The target is an ArnR1-like winged helix-turn-helix domain-containing protein from Archaeoglobus.

Target sequence, possibly one domain of the protein: MAEMRRSKIEIMAEILQTCSGNGVNITKIVYRVNLNSKVAQDYINCLLKEGFIEPVTDGKRTKYRTTEKGREFIQKFSEIEEDLQALKNAVENSIF

Starting nanobody binder, numbered sequentially rather than by an antibody scheme: QVQLVESGGGLVRTGGSLRLSCAASGSISYDTVFKWYRQAPGLQREWIATIFNGGVIVYASSVEGRFTGSRENEETVYLYLNNLEPEDTAVYYCEVELLFEDESYWGQGTQVTVSS

Computed backbone of the complex, before any changes:
């Protein structure tokens, strides 16, 4: 149960992944990242302030789109997670 | 139900400044985004600025550098209009978008008139 919980950084990465491309509204973020509305808004405000996502102003509904800074973070985070999984697998296969 | 009241419009000379305000009443929560628009006679309504609850503000290129938004709290935003020109003459509108309710509300507008 506790091992299956996402860290705050994992949640931020999921939001950044969700907002990749043309942008999405907050309802879609809540649904795809599985957050409550208050928590989602807190993460979105943080990501906006730090420049990882940006608002899209091309319509009547507010949407959020991952920036280049956000895409670079996702790439690096994904590489680290792959390395950690490989190390975990190596440990599990060890008789030591 | 949400009601919006814009204020602060008026008559000003070219180069002058005004502060517009938009105050929401009713059940407002943290999930609101305020937007400013203007409409000159015979023209389409023009988006000017979007003000997020977290403090991020986005401006249209036509007013960037001259207009400054701010957000006092969850219910009140301002738009500072500087270096006004006759072309800025319009009715200025405020909209509040309730992000999770997928609803928006508009004020009645406040007239800004810039004389030469």

All structures and effects described here are computed, and none has been confirmed by experiment.

The first round makes F52L+L99F in the binder. Phe52, in CDR2, rests against the target's Leu48, Pro55, Thr62 and Tyr64, while Leu99, in CDR3, meets target Ile26. From what the model says, the pair likely diminishes binding, so the starting design remains the parent sequence. The variant cannot be placed reliably on the target. Lost surface at 52 or crowding at 99 could be responsible.

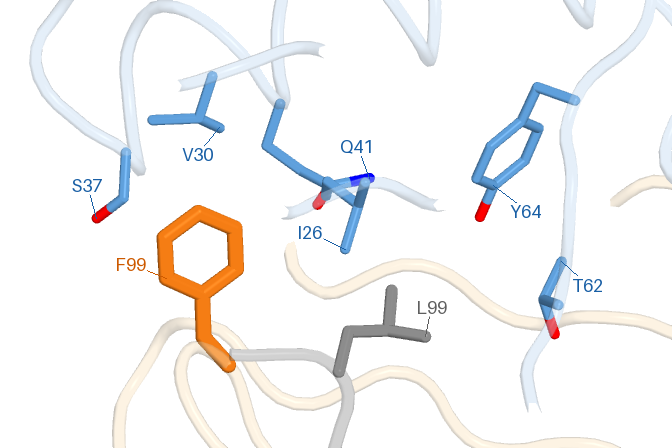
L99F near target Ile26, Thr62 and Tyr64, with the old side chain gray, the new one orange and target residues blue. In every panel, a dashed line is a polar contact in that particular model; the text counts only contacts that most of the models share.

The next change is K35Y, in CDR1, where lysine only grazes the target loop of Lys60, Arg61 and Thr62. Swapping in tyrosine is predicted to leave the nanobody a weaker binder, and the change is dropped. No dependable complex emerges. Perhaps a rigid ring fits poorly where a flexible chain could bend aside.

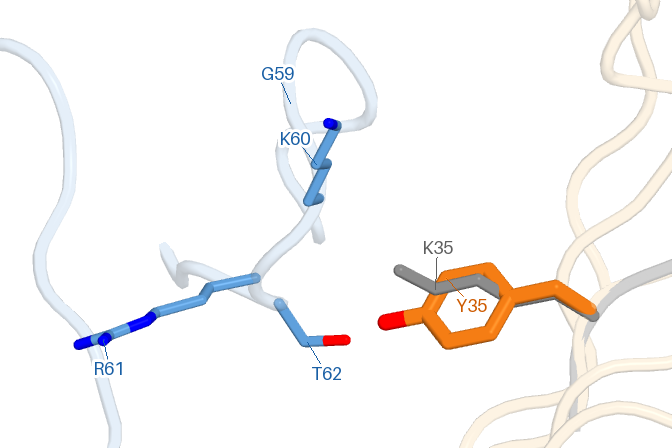
K35Y, overlaid on the earlier design's pose, beside target Lys60, Arg61 and Thr62.

In V33L+D102E, CDR1's Val33 starts out brushing target Thr62, and CDR3's Asp102 lies against target Arg61 in a salt bridge. The combination likely disfavors complex formation and is set aside. Its placement is uncertain. Both side chains grow by a carbon, and this round cannot separate their effects.

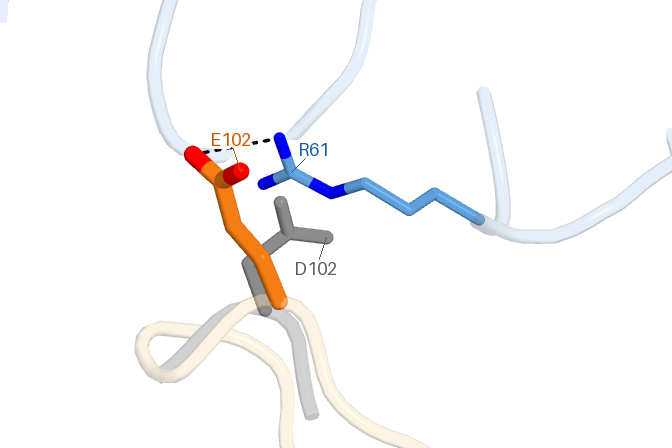
D102E beside target Arg61.

F52Y+F100L changes two aromatic residues: Phe52, against target Leu48, Pro55, Thr62 and Tyr64, and CDR3's Phe100, against target Ile26, Val30 and Ser37. In the prediction, the variant behaves as a compromised binder, and the parent sequence stays. Without a trustworthy structure, neither the added hydroxyl nor the lost ring can be singled out.

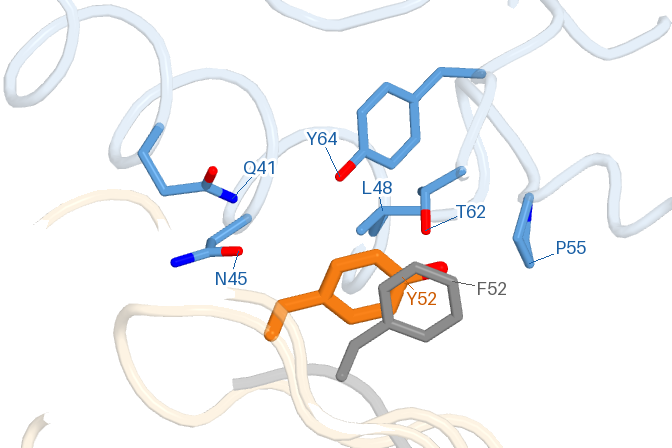
F52Y among target Leu48, Pro55, Thr62 and Tyr64.

D31N+D102E pairs a change at CDR1's Asp31, in faint contact with target Gln41, with another try at Asp102, the salt-bridge partner of target Arg61. What the pair does, basically, is boost predicted binding, and it becomes the parent sequence. Asn31 hydrogen-bonds to Gln41, and Glu102 now holds Arg61 through its backbone. Binder Tyr30 and Ser104 also gain hydrogen bonds, to target Asp42 and Arg61 respectively. Asparagine can donate a hydrogen bond where aspartate normally cannot, which may help, but neither change is tested alone.

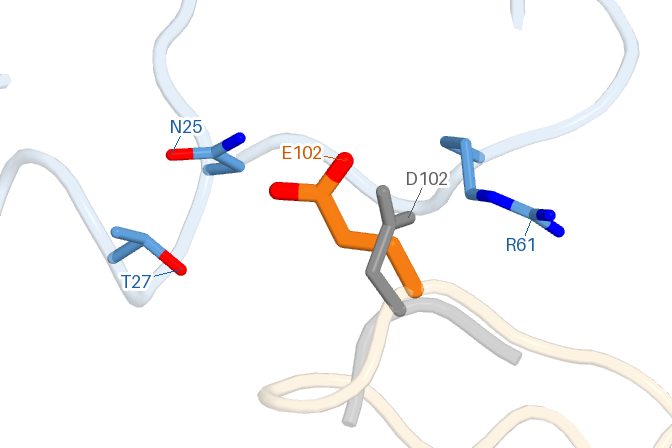
D102E with target Asn25, Thr27 and Arg61.

E103D shortens a CDR3 residue that only skims target Arg61. Assuming the binder acquires it, the complex is expected to be less stable, so Glu103 stays. Asp103 is just as peripheral, but binder Ser104 loses its hydrogen bond to Arg61 while Glu102 settles against that arginine. The cost may come indirectly, through a shift in the binder's loop.

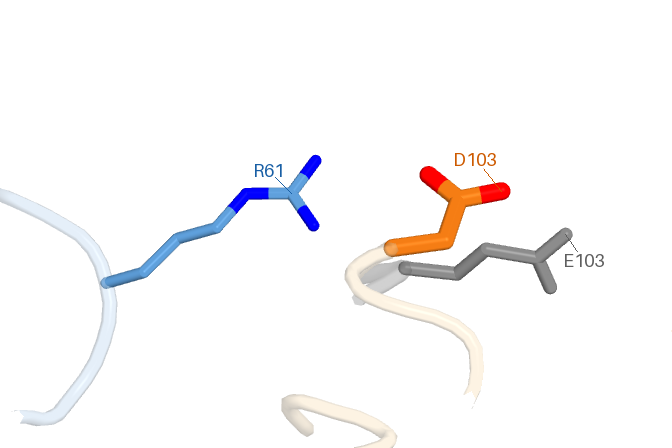
E103D near target Arg61.

V56L enlarges a CDR2 residue that sits against Leu48 and Lys49 on a target helix. According to the model, it likely diminishes binding sharply, and valine is retained. The model finds no convincing arrangement for the variant. Leucine is also hydrophobic, so the likely trouble is shape: it reaches farther and may not fit against the helix.

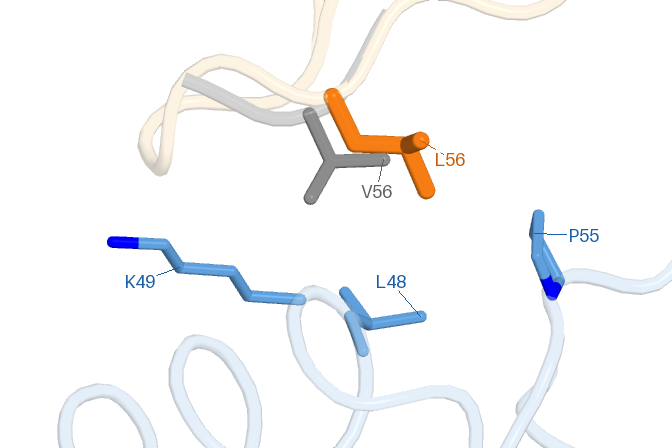
V56L with target Leu48, Lys49 and Pro55.

F52Q puts an amide in place of the ring contacting target Leu48, Pro55, Thr62 and Tyr64. Swapping it in should, by prediction, make a stronger binder, and it joins the parent sequence. Gln52 keeps the Leu48 and Pro55 contacts and hydrogen-bonds to Tyr64. Nearby, binder Asn53 comes against target Gln41, and the backbone of binder Gly54 hydrogen-bonds to target Asn45. A slimmer side chain with a polar tip probably lets CDR2 sit closer, and offers Tyr64 a partner that phenylalanine and leucine cannot.

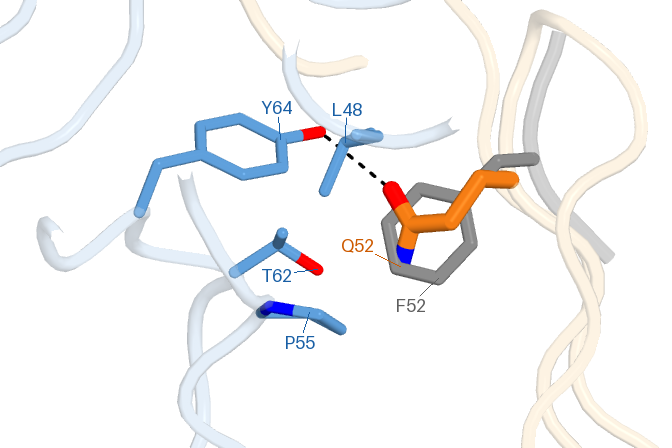
F52Q with target Leu48, Pro55, Thr62 and Tyr64.

V58D alters the CDR2 valine that leans on Pro55 in a target strand. It likely disfavors complex formation strongly and is discarded. The resulting structure is too uncertain to read, but a carboxylate pressed against proline would plausibly lose water without gaining a polar partner.

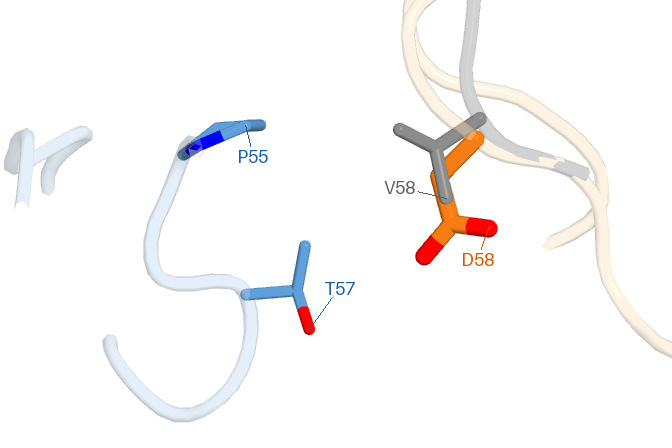
V58D, overlaid on the earlier design's pose, near target Pro55 and Thr57.

F100L now comes alone, at a ring spanning target Ile26, Thr27, Val30 and Ser37. The variant behaves as an improved binder in the model and becomes the parent sequence. Leu100 keeps only the Ser37 contact, so the contacts do not explain the gain, though the smaller side chain may relieve crowding. The earlier setback with F52Y+F100L could therefore reflect Tyr52 or the different parent sequence.

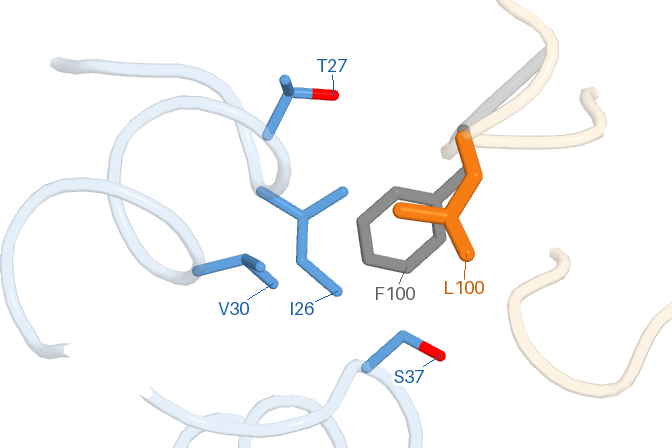
F100L with target Ile26, Thr27, Val30 and Ser37.

S104F replaces the CDR3 serine that hydrogen-bonds to target Arg61. What it does, basically, is leave predicted binding about as it was, and the parent sequence is unchanged. Phe104 lies along target Lys60 and Arg61, while binder Glu102 trades its backbone hydrogen bond to Arg61 for side-chain contact and a salt bridge. The gains and losses appear to cancel.

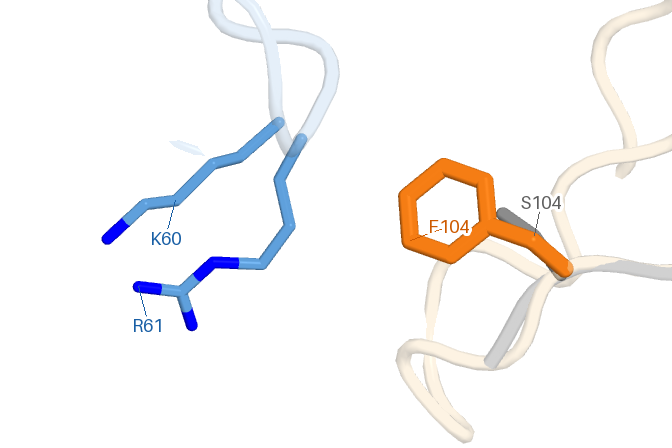
S104F beside target Lys60 and Arg61.

T32S removes a methyl group from a CDR1 residue with no consistent contact to the target. If the binder acquires it, the modelled complex is less stable, so threonine stays. Ser32 makes no lasting contact either, and binder Leu100 gains one with target Ile26. That does not account for the loss; threonine may help hold CDR1 in shape.

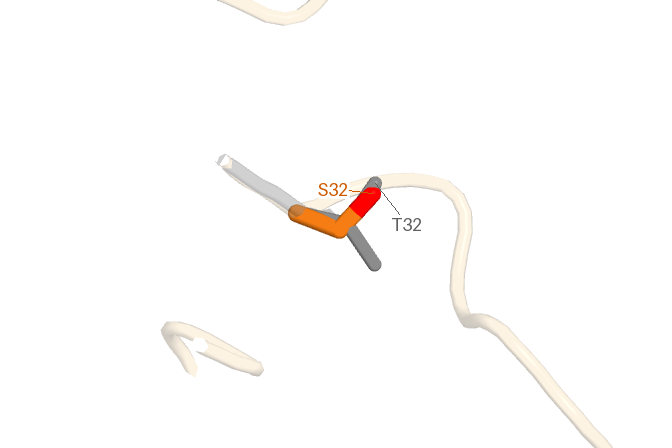
T32S, with no target residue close enough to be drawn.

N53H+L99S changes CDR2's Asn53, which touches target Gln41 and hydrogen-bonds to Asn45, and CDR3's Leu99, which contacts target Ile26 and Thr62. From what the model says, the pair likely diminishes binding severely, and it is not kept. No reliable binding mode is found. Histidine may misplace the hydrogen bond, and serine offers little nonpolar surface, so either or both could matter.

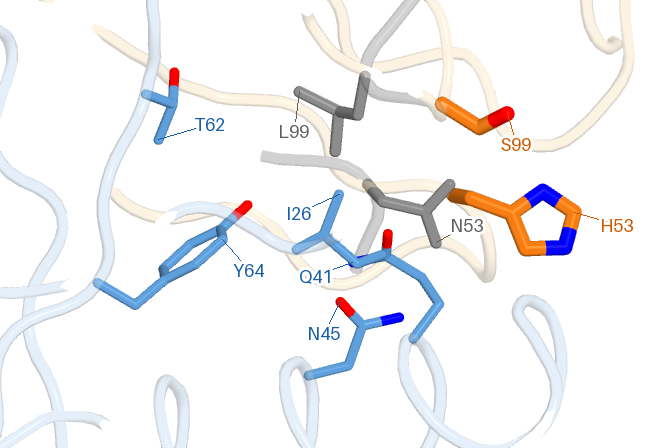
L99S and N53H with target Ile26, Gln41, Asn45, Thr62 and Tyr64.

In Y30K+V56T, CDR1's Tyr30 begins against target Lys38 and Gln41, hydrogen-bonded to Asp42, and Val56 against target Leu48 and Lys49. Swapping in both is expected to leave a much weaker binder, so the parent sequence stands. The model cannot settle on a complex. Lysine might be repelled by Lys38, and threonine brings a hydroxyl to a nonpolar contact, but their shares are unknown.

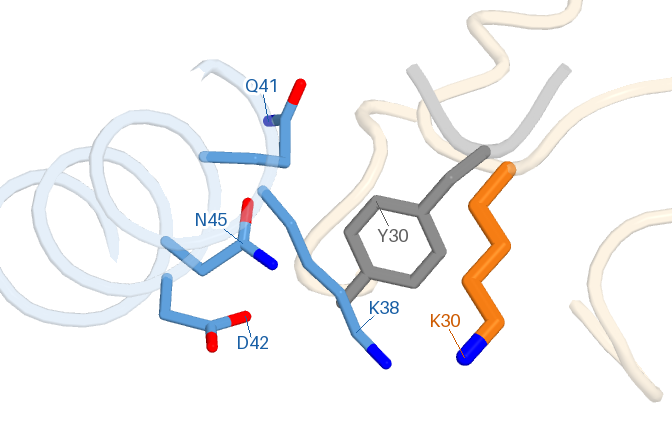
Y30K, overlaid on the earlier design's pose, with target Lys38, Gln41, Asp42 and Asn45.

E97W changes the CDR3 glutamate that nestles against target Arg61 and Thr62, hydrogen-bonding to both the backbone and side chain of Thr62. It likely disfavors complex formation by a wide margin and is dropped. The variant's position on the target is unresolved. Tryptophan probably cannot reproduce those bonds, and it adds bulk while removing negative charge beside a basic loop.

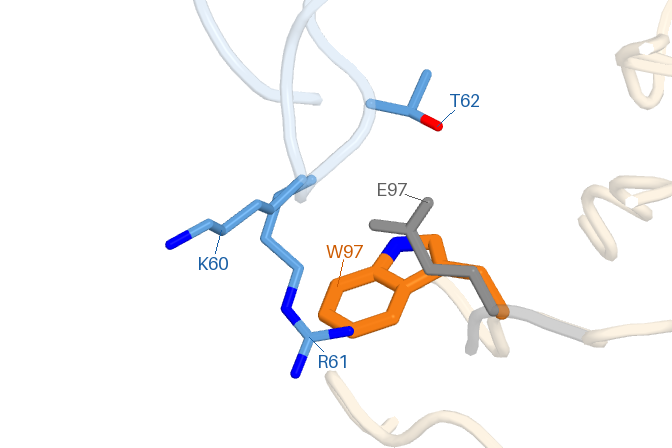
E97W, overlaid on the earlier design's pose, beside target Lys60, Arg61 and Thr62.

N53S+S104F revisits Asn53, which meets target Gln41 and hydrogen-bonds to Asn45, and Ser104, which hydrogen-bonds to target Arg61. The variant behaves as a badly compromised binder in the prediction and is not adopted. Ser53 still touches Gln41 but loses the Asn45 bond, while Phe104 and Glu102 rearrange as before. Since S104F alone is about neutral in this parent sequence, N53S is the likely cause, with serine apparently too short to reach Asn45.

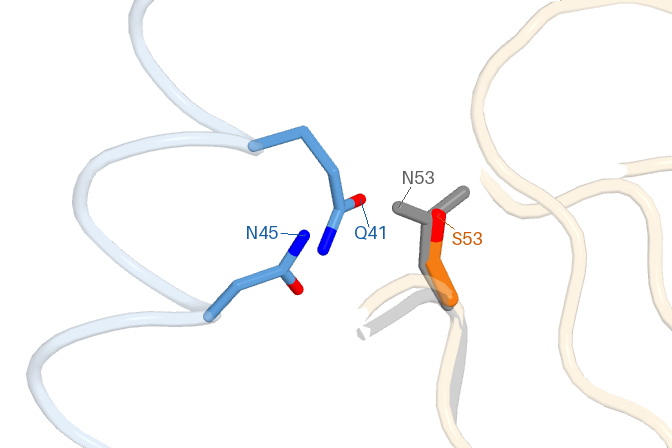
N53S with target Gln41 and Asn45.

Y30E puts an acid in place of the tyrosine that lies against target Lys38 and Gln41 and hydrogen-bonds to Asp42. What it does, basically, is reduce predicted binding, and Tyr30 remains. Glu30 forms a salt bridge with Lys38, but the ring's contacts disappear, and binder Asn31 loses a hydrogen bond to the backbone of target Ser37. The new charge pair seems a poor trade for a ring that fits the helix.

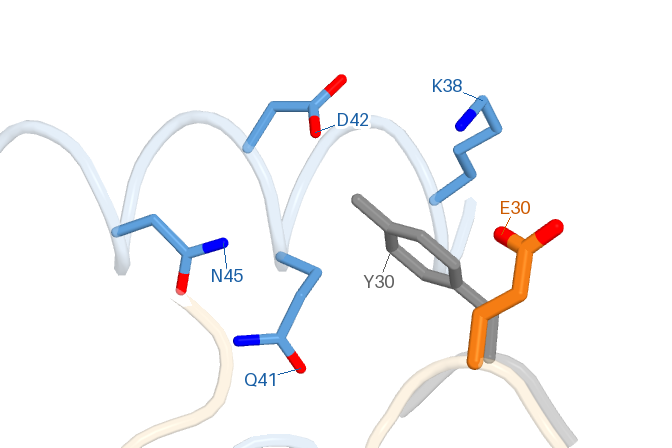
Y30E with target Lys38, Gln41, Asp42 and Asn45.

The best design overall carries D31N+F52Q+F100L+D102E. It is predicted to bind far better than the starting design, and the model is confident of its interface.

Its sequence is: QVQLVESGGGLVRTGGSLRLSCAASGSISYNTVFKWYRQAPGLQREWIATIQNGGVIVYASSVEGRFTGSRENEETVYLYLNNLEPEDTAVYYCEVELLLEEESYWGQGTQVTVSS

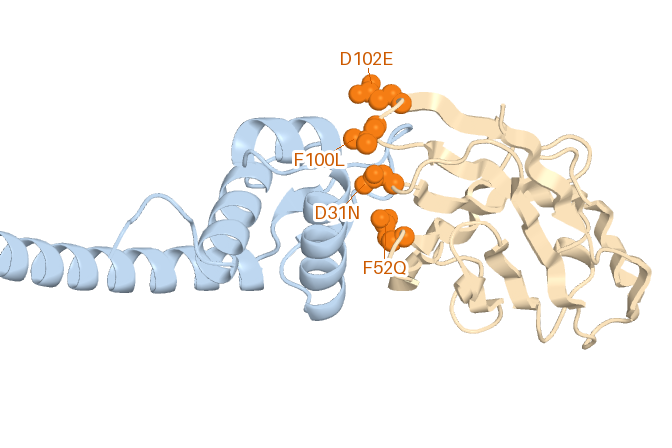
The whole final complex, with the target pale blue, the binder pale orange and side chains that differ from the start as orange spheres.

Along the target helix from Ser37 to Lys49, the predictions favor well-placed, uncharged side chains. The binder's Tyr30 covers Lys38 and bonds to Asp42, its Asn31 bonds to Gln41 and the Ser37 backbone, and its Asn53 and Gly54 backbone engage Asn45. Around target Leu48, they favor a compact valine at binder position 56 and a glutamine at 52 that can reach target Tyr64.

At the target's Lys60 to Thr62 loop, the favored arrangement has binder Glu97 bonded to Thr62, binder Lys35 to the Lys60 backbone, and the binder's Glu102 backbone and Ser104 to Arg61, although position 104 also tolerates phenylalanine. Medium-sized hydrophobic residues complete the interface, with binder Leu99 against target Ile26 and Thr62, and binder Leu100 against target Ser37.

The predictions argue against extra bulk at binder positions 35, 56 and 97, an acid at 30 or 58, and a shorter side chain at 53. They also favor keeping the binder's Thr32 and Glu103, where even conservative changes cost predicted binding despite little or no direct contact.